The target is a DUF86 domain-containing protein from Anaerolineae, and the sequence used here may be just one domain of it. The site is mostly helical, with some loop, and mixes hydrophobic side chains with polar and charged ones.

Target sequence: MRSEAQYLIDMVEAADAVARFLDGIERDAFLQDELRQSAVIQKIGVIGEAAGKISPELRGRYPDVSWSKIVGMRNLLVHGYFSIKETIVWTTATQSVPQLRTRISKILVQEFGIKL

The binder is a nanobody, a single antibody domain with three variable loops (CDR1, CDR2 and CDR3) on a supporting framework.

Starting nanobody: QVKLQQSGGGLVQPGGSLRLSCAASESISGIYINGWYRQAPGNQRELVATILNAGDTSYADSVKGRFTISRDNAKNTVYLQMNNLEPGDTAVYYCNLLEIWFGEILAEYWGQGTQVTVSS

Structure prediction before any mutation:
Amino acid sequence: MRSEAQYLIDMVEAADAVARFLDGIERDAFLQDELRQSAVIQKIGVIGEAAGKISPELRGRYPDVSWSKIVGMRNLLVHGYFSIKETIVWTTATQSVPQLRTRISKILVQEFGIKL
Amino acid sequence: QVKLQQSGGGLVQPGGSLRLSCAASESISGIYINGWYRQAPGNQRELVATILNAGDTSYADSVKGRFTISRDNAKNTVYLQMNNLEPGDTAVYYCNLLEIWFGEILAEYWGQGTQVTVSS
């Protein structure tokens, strides 16, 4: 049984893994790197899964966090065109995930006194 | 609601240049992807170039070194500078804007399309 604090920690650790996987990586290189894309997508899925375990009460205290969209990251599927799926993954990993990491780390301090 | 208005395009000889413009009716804050796509008769629409809200760009292999995507944030306008045009570049070109939040497309906007024809 995982505590609510542990689910938030899982989100931060997965976000940190995304940052490590992309350290020194340019977008064009990422777009051609299927292995790295898969690893990043897996970590984004971890964030979404953990967010789904957070209680409605805690989510209600932080309505500025888009919890429903974060939960939807479990299955990041975009059909279609040359490179757009991978560009959406890249944009999520380099812009959305760091913003979320910052917000979740603050929630950990506020709700549980945990600094990561 | 955001509307994308395209301009530029037309008929040009091989080796020539054109600049396409795509003006958004209002600014978009947050995370977004601007793209240019093209569709020749009988083909599927293909991605040509992208520029992110953060400013970095990427191109299809077929246009690298010849096409440049750029954005003027003050005018809410994205451009496609097309140099050294070839007959194979003949297509209807569409601009696109995707608003992104945590891997989901929140909104998808398309311009009306503009014809580019490269022929002698």
């Amino acid at each position: 049984m995982r505590s609510e604090a542990q689910y938030l920690i899982d989100m931060v650790e997965a976000a940190d893994a995304v940052a490590r996987f992309l350290d020194g990586i340019e977008r064009d290189a990422f777009l051609q790197d299927e292995l790295r894309q898969s690893a990043v997508i897996q970590k984004i899925g971890v964030i979404g899964e953990a967010a789904g375990k957070i209680s409605p009460e805690l989510r209600g205290r932080y309505p500025d966090v888009s919890w429903s969209k974060i939960v939807g990251m479990r299955n990041l599927l975009v059909h279609g065109y040359f490179s757009i799926k991978e560009t959406i993954v890249w944009t999520t990993a380099t812009q959305s995930v760091p913003q979320l990491r910052t917000r979740i780390s603050k929630i950990l301090v506020q709700e549980f006194g945990i600094k990561l | 609601q955001v509307k994308l208005q395209q301009s530029g395009g037309g008929l040009v000889q091989p080796g020539g240049s054109l600049r396409l413009s795509c003006a958004a009716s209002e600014s978009i804050s947050g995370i977004y992807i601007n793209g240019w796509y093209r569709q020749a008769p009988g083909n599927q629409r293909e991605l040509v170039a992208t520029i992110l809200n953060a400013g970095d760009t990427s191109y299809a292999d077929s246009v690298k070194g010849r096409f440049t995507i750029s954005r003027d944030n003050a005018k809410n306008t994205v451009y496609l500078q097309m140099n050294n045009l070839e007959p194979g570049d003949t297509a209807v070109y569409y601009c696109n804007l995707l608003e992104i939040w945590f891997g989901e497309i929140l909104a998808e906007y398309w311009g009306q399309g503009t014809q580019v024809t490269v022929s002698s």

Residues are numbered sequentially along each chain, with no antibody numbering scheme. In the starting design, CDR1 lies against the target's Ile84, Thr87, Ile88, Gln95 and Ser96, CDR2 meets Arg27 and Gln95, and CDR3 reaches from Lys69 across to Leu100.

Every structure here is a model, and every verdict on binding is a prediction drawn from the modeled interface, not a measurement. Each candidate is built on the current lead, the best design so far, and compared with it. Mutations are always in the nanobody.

## Candidate 1: Leu52Tyr

Leu52, in CDR2, rests against the target's Arg27 and here becomes tyrosine. The candidate underperforms in silico by a wide margin. No reliable bound arrangement emerges, so there are no new contacts to inspect. A large, rigid ring may simply not fit here.

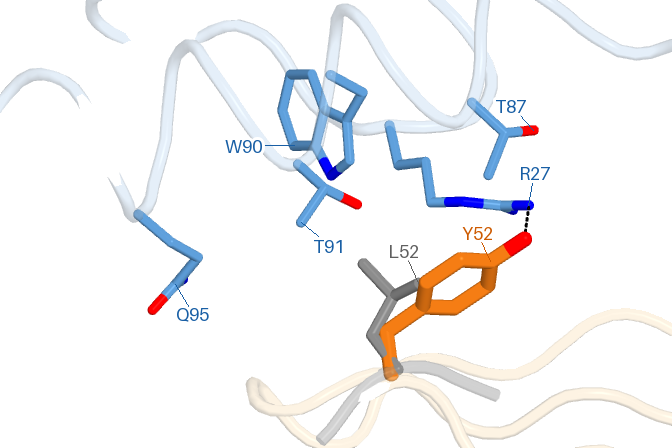
Leu52Tyr near target Arg27, Trp90 and Thr91, with the old side chain gray, the new one orange and target residues blue, as in all the close-ups. Only one of the repeated predictions is pictured each time, with dashes for its possible hydrogen bonds; the discussion ignores those that don't recur across predictions.

## Candidate 2: Leu52Pro

The same leucine beside the target's Arg27 now becomes proline. The calculation strongly disfavors this and cannot place the nanobody with confidence. Proline restricts the backbone and removes its amide hydrogen, which could distort the start of CDR2.

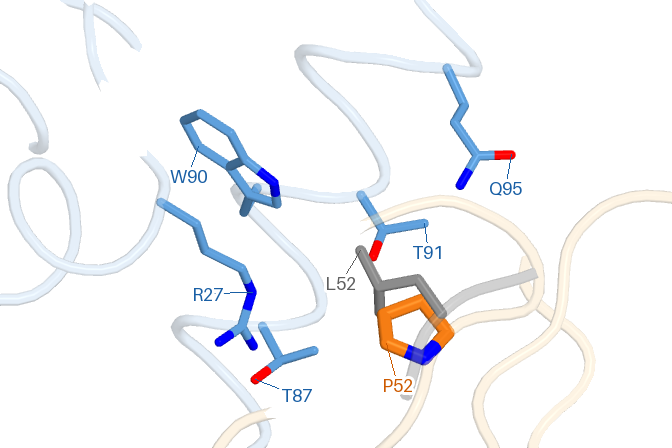
Leu52Pro with target Arg27, Thr87, Trp90 and Thr91.

## Candidate 3: Ile31Thr

Ile31 in CDR1 leans on the target's Gln95 and Ser96. With the smaller, more polar threonine in its place, the design underperforms in silico. Thr31 touches Thr91 and hydrogen-bonds to Gln95, but it leaves Ser96, and the nanobody's Phe102 loses its backbone hydrogen bond to that serine. Isoleucine's shape may help seat both loops on this helix.

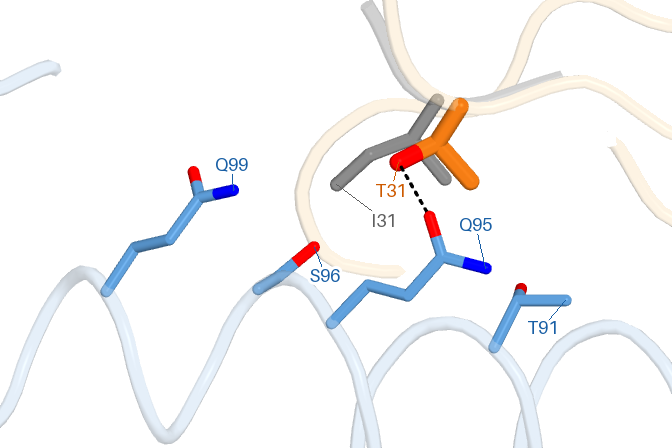
Ile31Thr with target Thr91, Gln95, Ser96 and Gln99.

## Candidate 4: Thr50Ser and Ser58Asp

Two CDR2 residues change together: Thr50, which hydrogen-bonds to the target's Arg27, and Ser58, which does the same with Asp28. The pair is disfavored by the calculation.

Both bonds disappear. Ser50 only grazes Arg27 and Thr87, while Asp58 settles against Leu31. Elsewhere, the nanobody's Asp56 gains a backbone hydrogen bond to Arg27 and its Trp101 loses touch with Lys69. Repulsion between Asp58 and Asp28 is plausible, but neither mutation can be singled out.

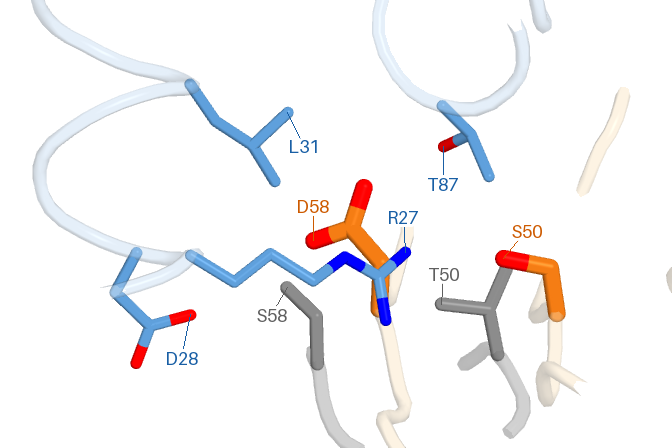
Thr50Ser and Ser58Asp with target Arg27, Asp28, Leu31 and Thr87.

## Candidate 5: Ile33Gln

Glutamine replaces Ile33, a CDR1 residue nestled against the target's Ile84, Thr87 and Ile88. This design underperforms badly in silico, leaving its position on the target uncertain. The patch is largely hydrophobic, so an amide there would probably give up water without finding good hydrogen-bond partners.

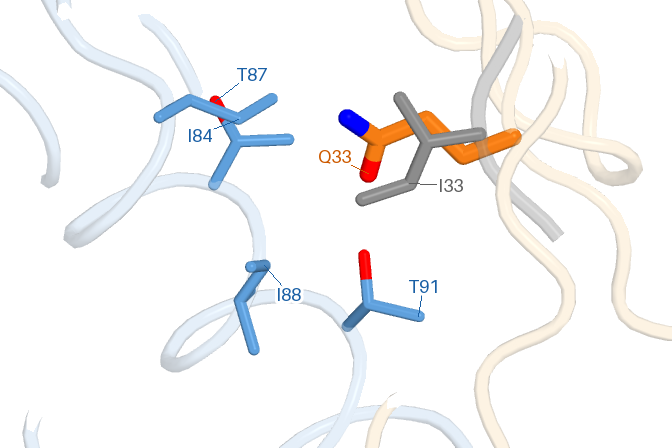
Ile33Gln, laid onto the earlier design's pose, with target Ile84, Thr87, Ile88 and Thr91.

## Candidate 6: Leu52Phe and Asn53Asp

This candidate changes Leu52, which touches the target's Arg27, along with its neighbor Asn53, which hydrogen-bonds to Gln95. The combination is heavily disfavored by the calculation, and no trustworthy complex results. Phenylalanine may crowd the site, as suggested for tyrosine, though the new charge at 53 could also be responsible.

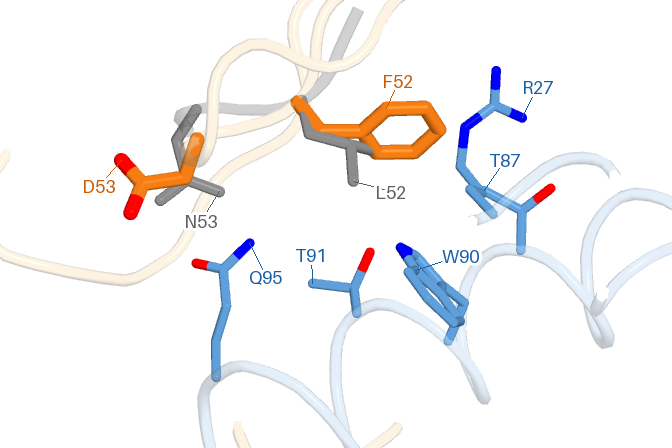
Leu52Phe and Asn53Asp with target Arg27, Trp90, Thr91 and Gln95.

## Candidate 7: Ser58Ile

Ser58, the CDR2 partner of the target's Asp28, becomes isoleucine. In silico, the result greatly underperforms the current lead and has no dependable binding pose. A branched hydrocarbon cannot hydrogen-bond to aspartate, and its extra bulk may matter as much as the missing bond.

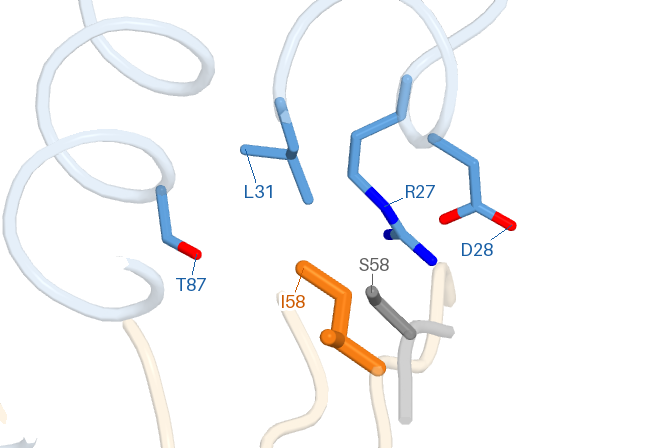
Ser58Ile with target Arg27, Asp28 and Leu31.

## Candidate 8: Gly103Leu

Gly103 in CDR3 meets the target through a backbone hydrogen bond to Thr92. Putting leucine there is favored by the calculation, and this design becomes the current lead.

The new side chain reaches Ile44, Met73, Leu76, Ile88, Val89 and Thr92. The nanobody's Phe102 also picks up Ile44, although Trp101 loses its hydrogen bond and packing with Ser66. Leucine appears to fill a hydrophobic pocket that glycine left empty, shielding nonpolar surface from water.

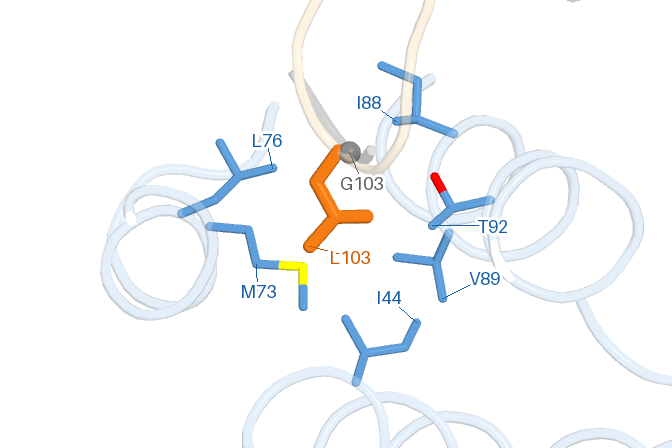
Gly103Leu with target Ile44, Met73, Leu76, Ile88, Val89 and Thr92.

## Candidate 9: Ile100Val and Glu104Lys

In CDR3, Ile100 touches the target's Ile88, while Glu104 lies along Lys69 and forms a salt bridge with it. Shortening the first and reversing the charge of the second gives a design that outperforms in silico. Both mutations carry forward.

Val100 still reaches Ile88, Lys104 lies against Met73, and the nanobody's Phe102 no longer packs against Ser96. These contacts don't readily explain the gain or assign it to either mutation, but the salt bridge is evidently dispensable in the model.

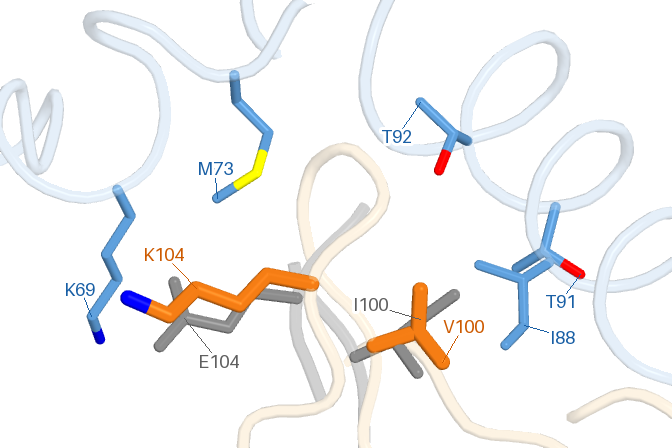
Ile100Val and Glu104Lys with target Lys69, Met73 and Ile88.

## Candidate 10: Lys104Gln

Lys104, now resting on the target's Met73, is swapped for neutral glutamine. The calculation finds little to choose between them, so the current lead keeps lysine.

Gln104 sits against Lys69. Among other nanobody residues, Phe102 gains Met73, Ile105 touches Tyr81, Glu108 hydrogen-bonds to Tyr81, and framework Leu47 loses Ser83. The tie suggests that position 104 does not need a positive charge.

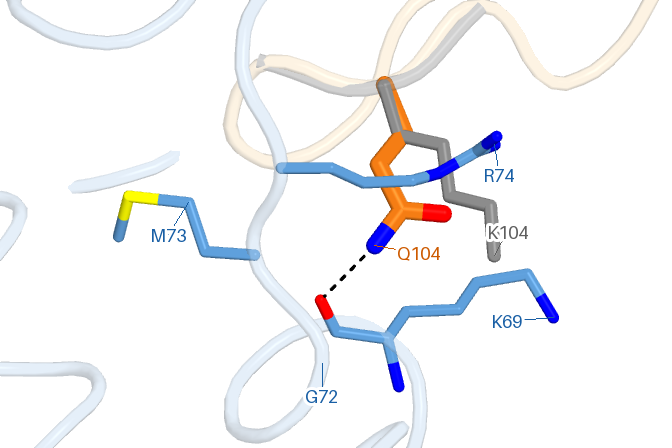
Lys104Gln with target Lys69, Gly72, Met73 and Arg74.

## Candidate 11: Leu103His

In the current lead, Leu103 contacts the target's Ile44, Val89 and Thr92, with a backbone hydrogen bond to Thr92. A histidine here is sharply disfavored by the calculation, which yields no convincing complex. Its flat, polar ring is probably a poor match for a pocket lined mostly with hydrocarbon.

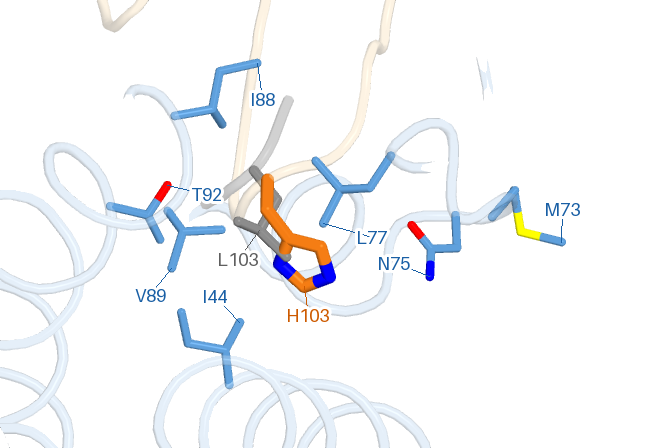
Leu103His with target Ile44, Met73, Ile88, Val89 and Thr92.

## Candidate 12: Asp56Ile

Asp56 in CDR2 forms a salt bridge with the target's Arg27. The isoleucine version underperforms in silico. Ile56 packs against Arg27 and makes a backbone hydrogen bond to it, but the charge pairing is gone. The nanobody's Asn53 also loses its bond to Gln95, while Phe102 regains packing with Ser96. Nonpolar contact seems an inadequate substitute for a carboxylate beside this arginine.

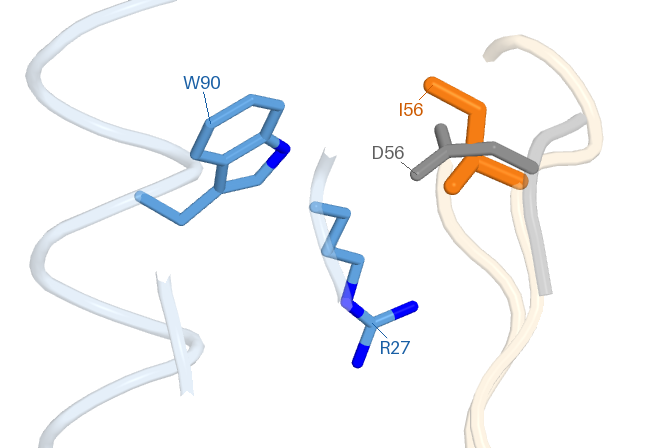
Asp56Ile with target Arg27 and Trp90.

## Candidate 13: Leu52Asn and Ile105Val

Leu52 in CDR2, against the target's Arg27, becomes asparagine, and Ile105 in CDR3, against Ile88, becomes valine. Together they outperform the current lead in silico, and both are kept.

Asn52 hydrogen-bonds to Thr91, and Val105 touches Tyr81. The nanobody's Asp56 adds packing and a hydrogen bond with Trp90, and Thr50 trades its Arg27 bond for contact with Ile84. Ser58 lets go of Asp28, and Val100 of Ile88. A compact polar residue may suit position 52 better than the rings tried earlier, though the valine could account for some or all of the gain.

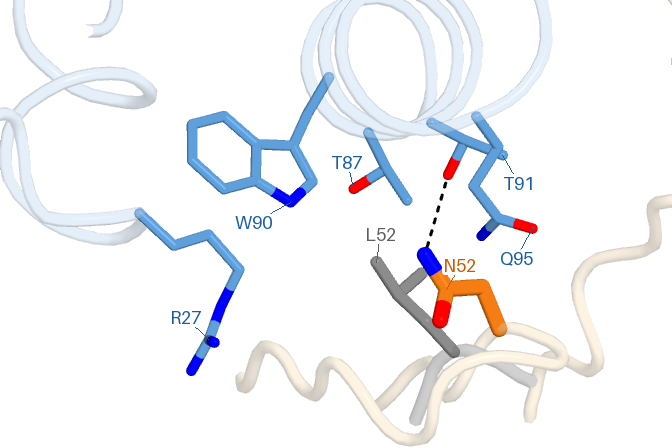
Leu52Asn with target Arg27, Thr87, Trp90, Thr91 and Gln95.

## Candidate 14: Ile31Met

Ile31, still against the target's Gln95 and Ser96, becomes the longer, more flexible methionine. The calculation disfavors the swap. Met31 keeps both contacts and adds Thr91, but the nanobody's Ile33 loses Thr91 and Leu103 loses Leu76. Together with the threonine result, this suggests that isoleucine's particular size and shape matter here.

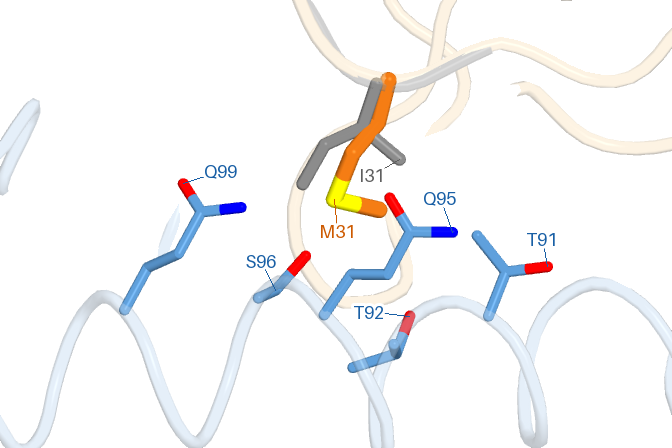
Ile31Met with target Thr91, Thr92, Gln95 and Ser96.

## Candidate 15: Ala54Tyr and Phe102Val

Ala54 in CDR2 only brushes the target's Gln95. Phe102 in CDR3 sits among Ile44, Ile47, Ile70, Thr92, Ser96, Val97 and Leu100, with a backbone hydrogen bond to Ser96. With tyrosine and valine in their places, the design underperforms severely in silico and cannot be confidently positioned. Valine likely leaves the phenylalanine's pocket underfilled, though the tyrosine may contribute.

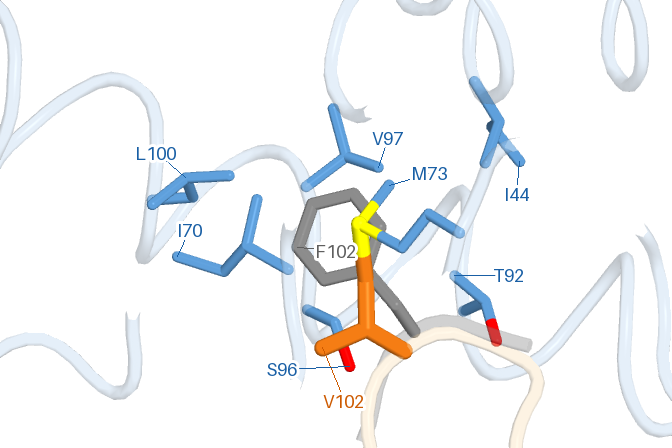
Phe102Val with target Ile44, Ile70, Thr92, Ser96, Val97 and Leu100.

## Candidate 16: Phe102Val and Lys104Trp

Phe102, in that same pocket, again becomes valine, while Lys104, on the target's Met73, becomes tryptophan. This pairing is strongly disfavored by the calculation.

Val102 makes only glancing contact with Thr92 and Ser96. Trp104 lies against Lys69 and Gly72 and hydrogen-bonds to the Lys69 backbone. The nanobody's Leu47 loses Ser83, and Asp56 loses its packing with Trp90. The vacated pocket is the likeliest cause, although Phe102Val is never tested alone.

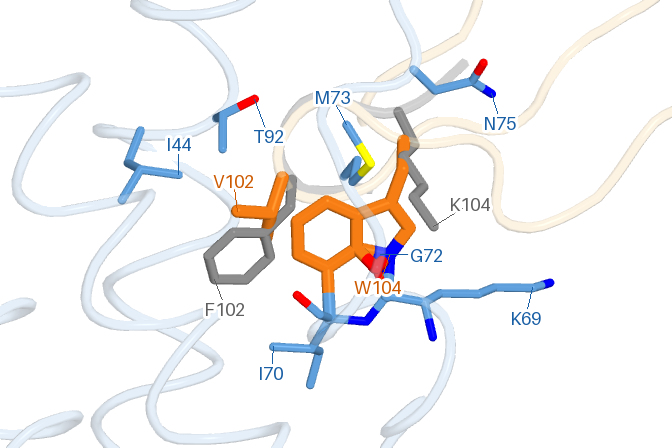
Phe102Val and Lys104Trp with target Ile44, Lys69, Ile70, Gly72 and Thr92.

## The overall best design

Candidate 13 is the best of the series, carrying Leu52Asn, Ile100Val, Gly103Leu, Glu104Lys and Ile105Val. It far outperforms the starting nanobody in silico, and its interface is predicted with confidence.

Final nanobody: QVKLQQSGGGLVQPGGSLRLSCAASESISGIYINGWYRQAPGNQRELVATINNAGDTSYADSVKGRFTISRDNAKNTVYLQMNNLEPGDTAVYYCNLLEVWFLKVLAEYWGQGTQVTVSS

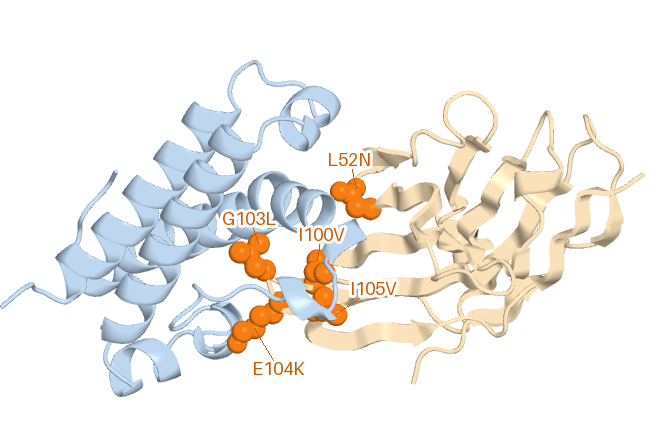
The whole final complex, with the target pale blue, the nanobody pale orange and the side chains that differ from the start as orange spheres.

## What this target wants

The predictions favor a hydrophobic CDR3 anchor, with Phe102 and Leu103 filling the space around the target's Ile44, Ile70, Val89 and Thr92. Leucine at 103 is the only improvement isolated by a single mutation. Nearby position 104 is more forgiving, accepting lysine or glutamine about equally.

In CDR1, the models prefer isoleucine both at 33, on the target's Thr87 and Ile88, and at 31, against Gln95 and Ser96. In CDR2 they favor compact polar side chains: Asp56 paired with the target's Arg27 and Trp90, Asn52 bonded to Thr91, and Asn53 bonded to Gln95, though the asparagines' individual contributions are not established.

The calculations argue against tyrosine or proline at 52, glutamine at 33, histidine at 103, threonine or methionine at 31, and isoleucine at 56 or 58. Phenylalanine at 52 and valine at 102 also look risky, although both appear only in pairs. Overall, predicted binding is best when hydrocarbon fills the target's nonpolar pockets and modestly sized polar groups meet the surface around Arg27.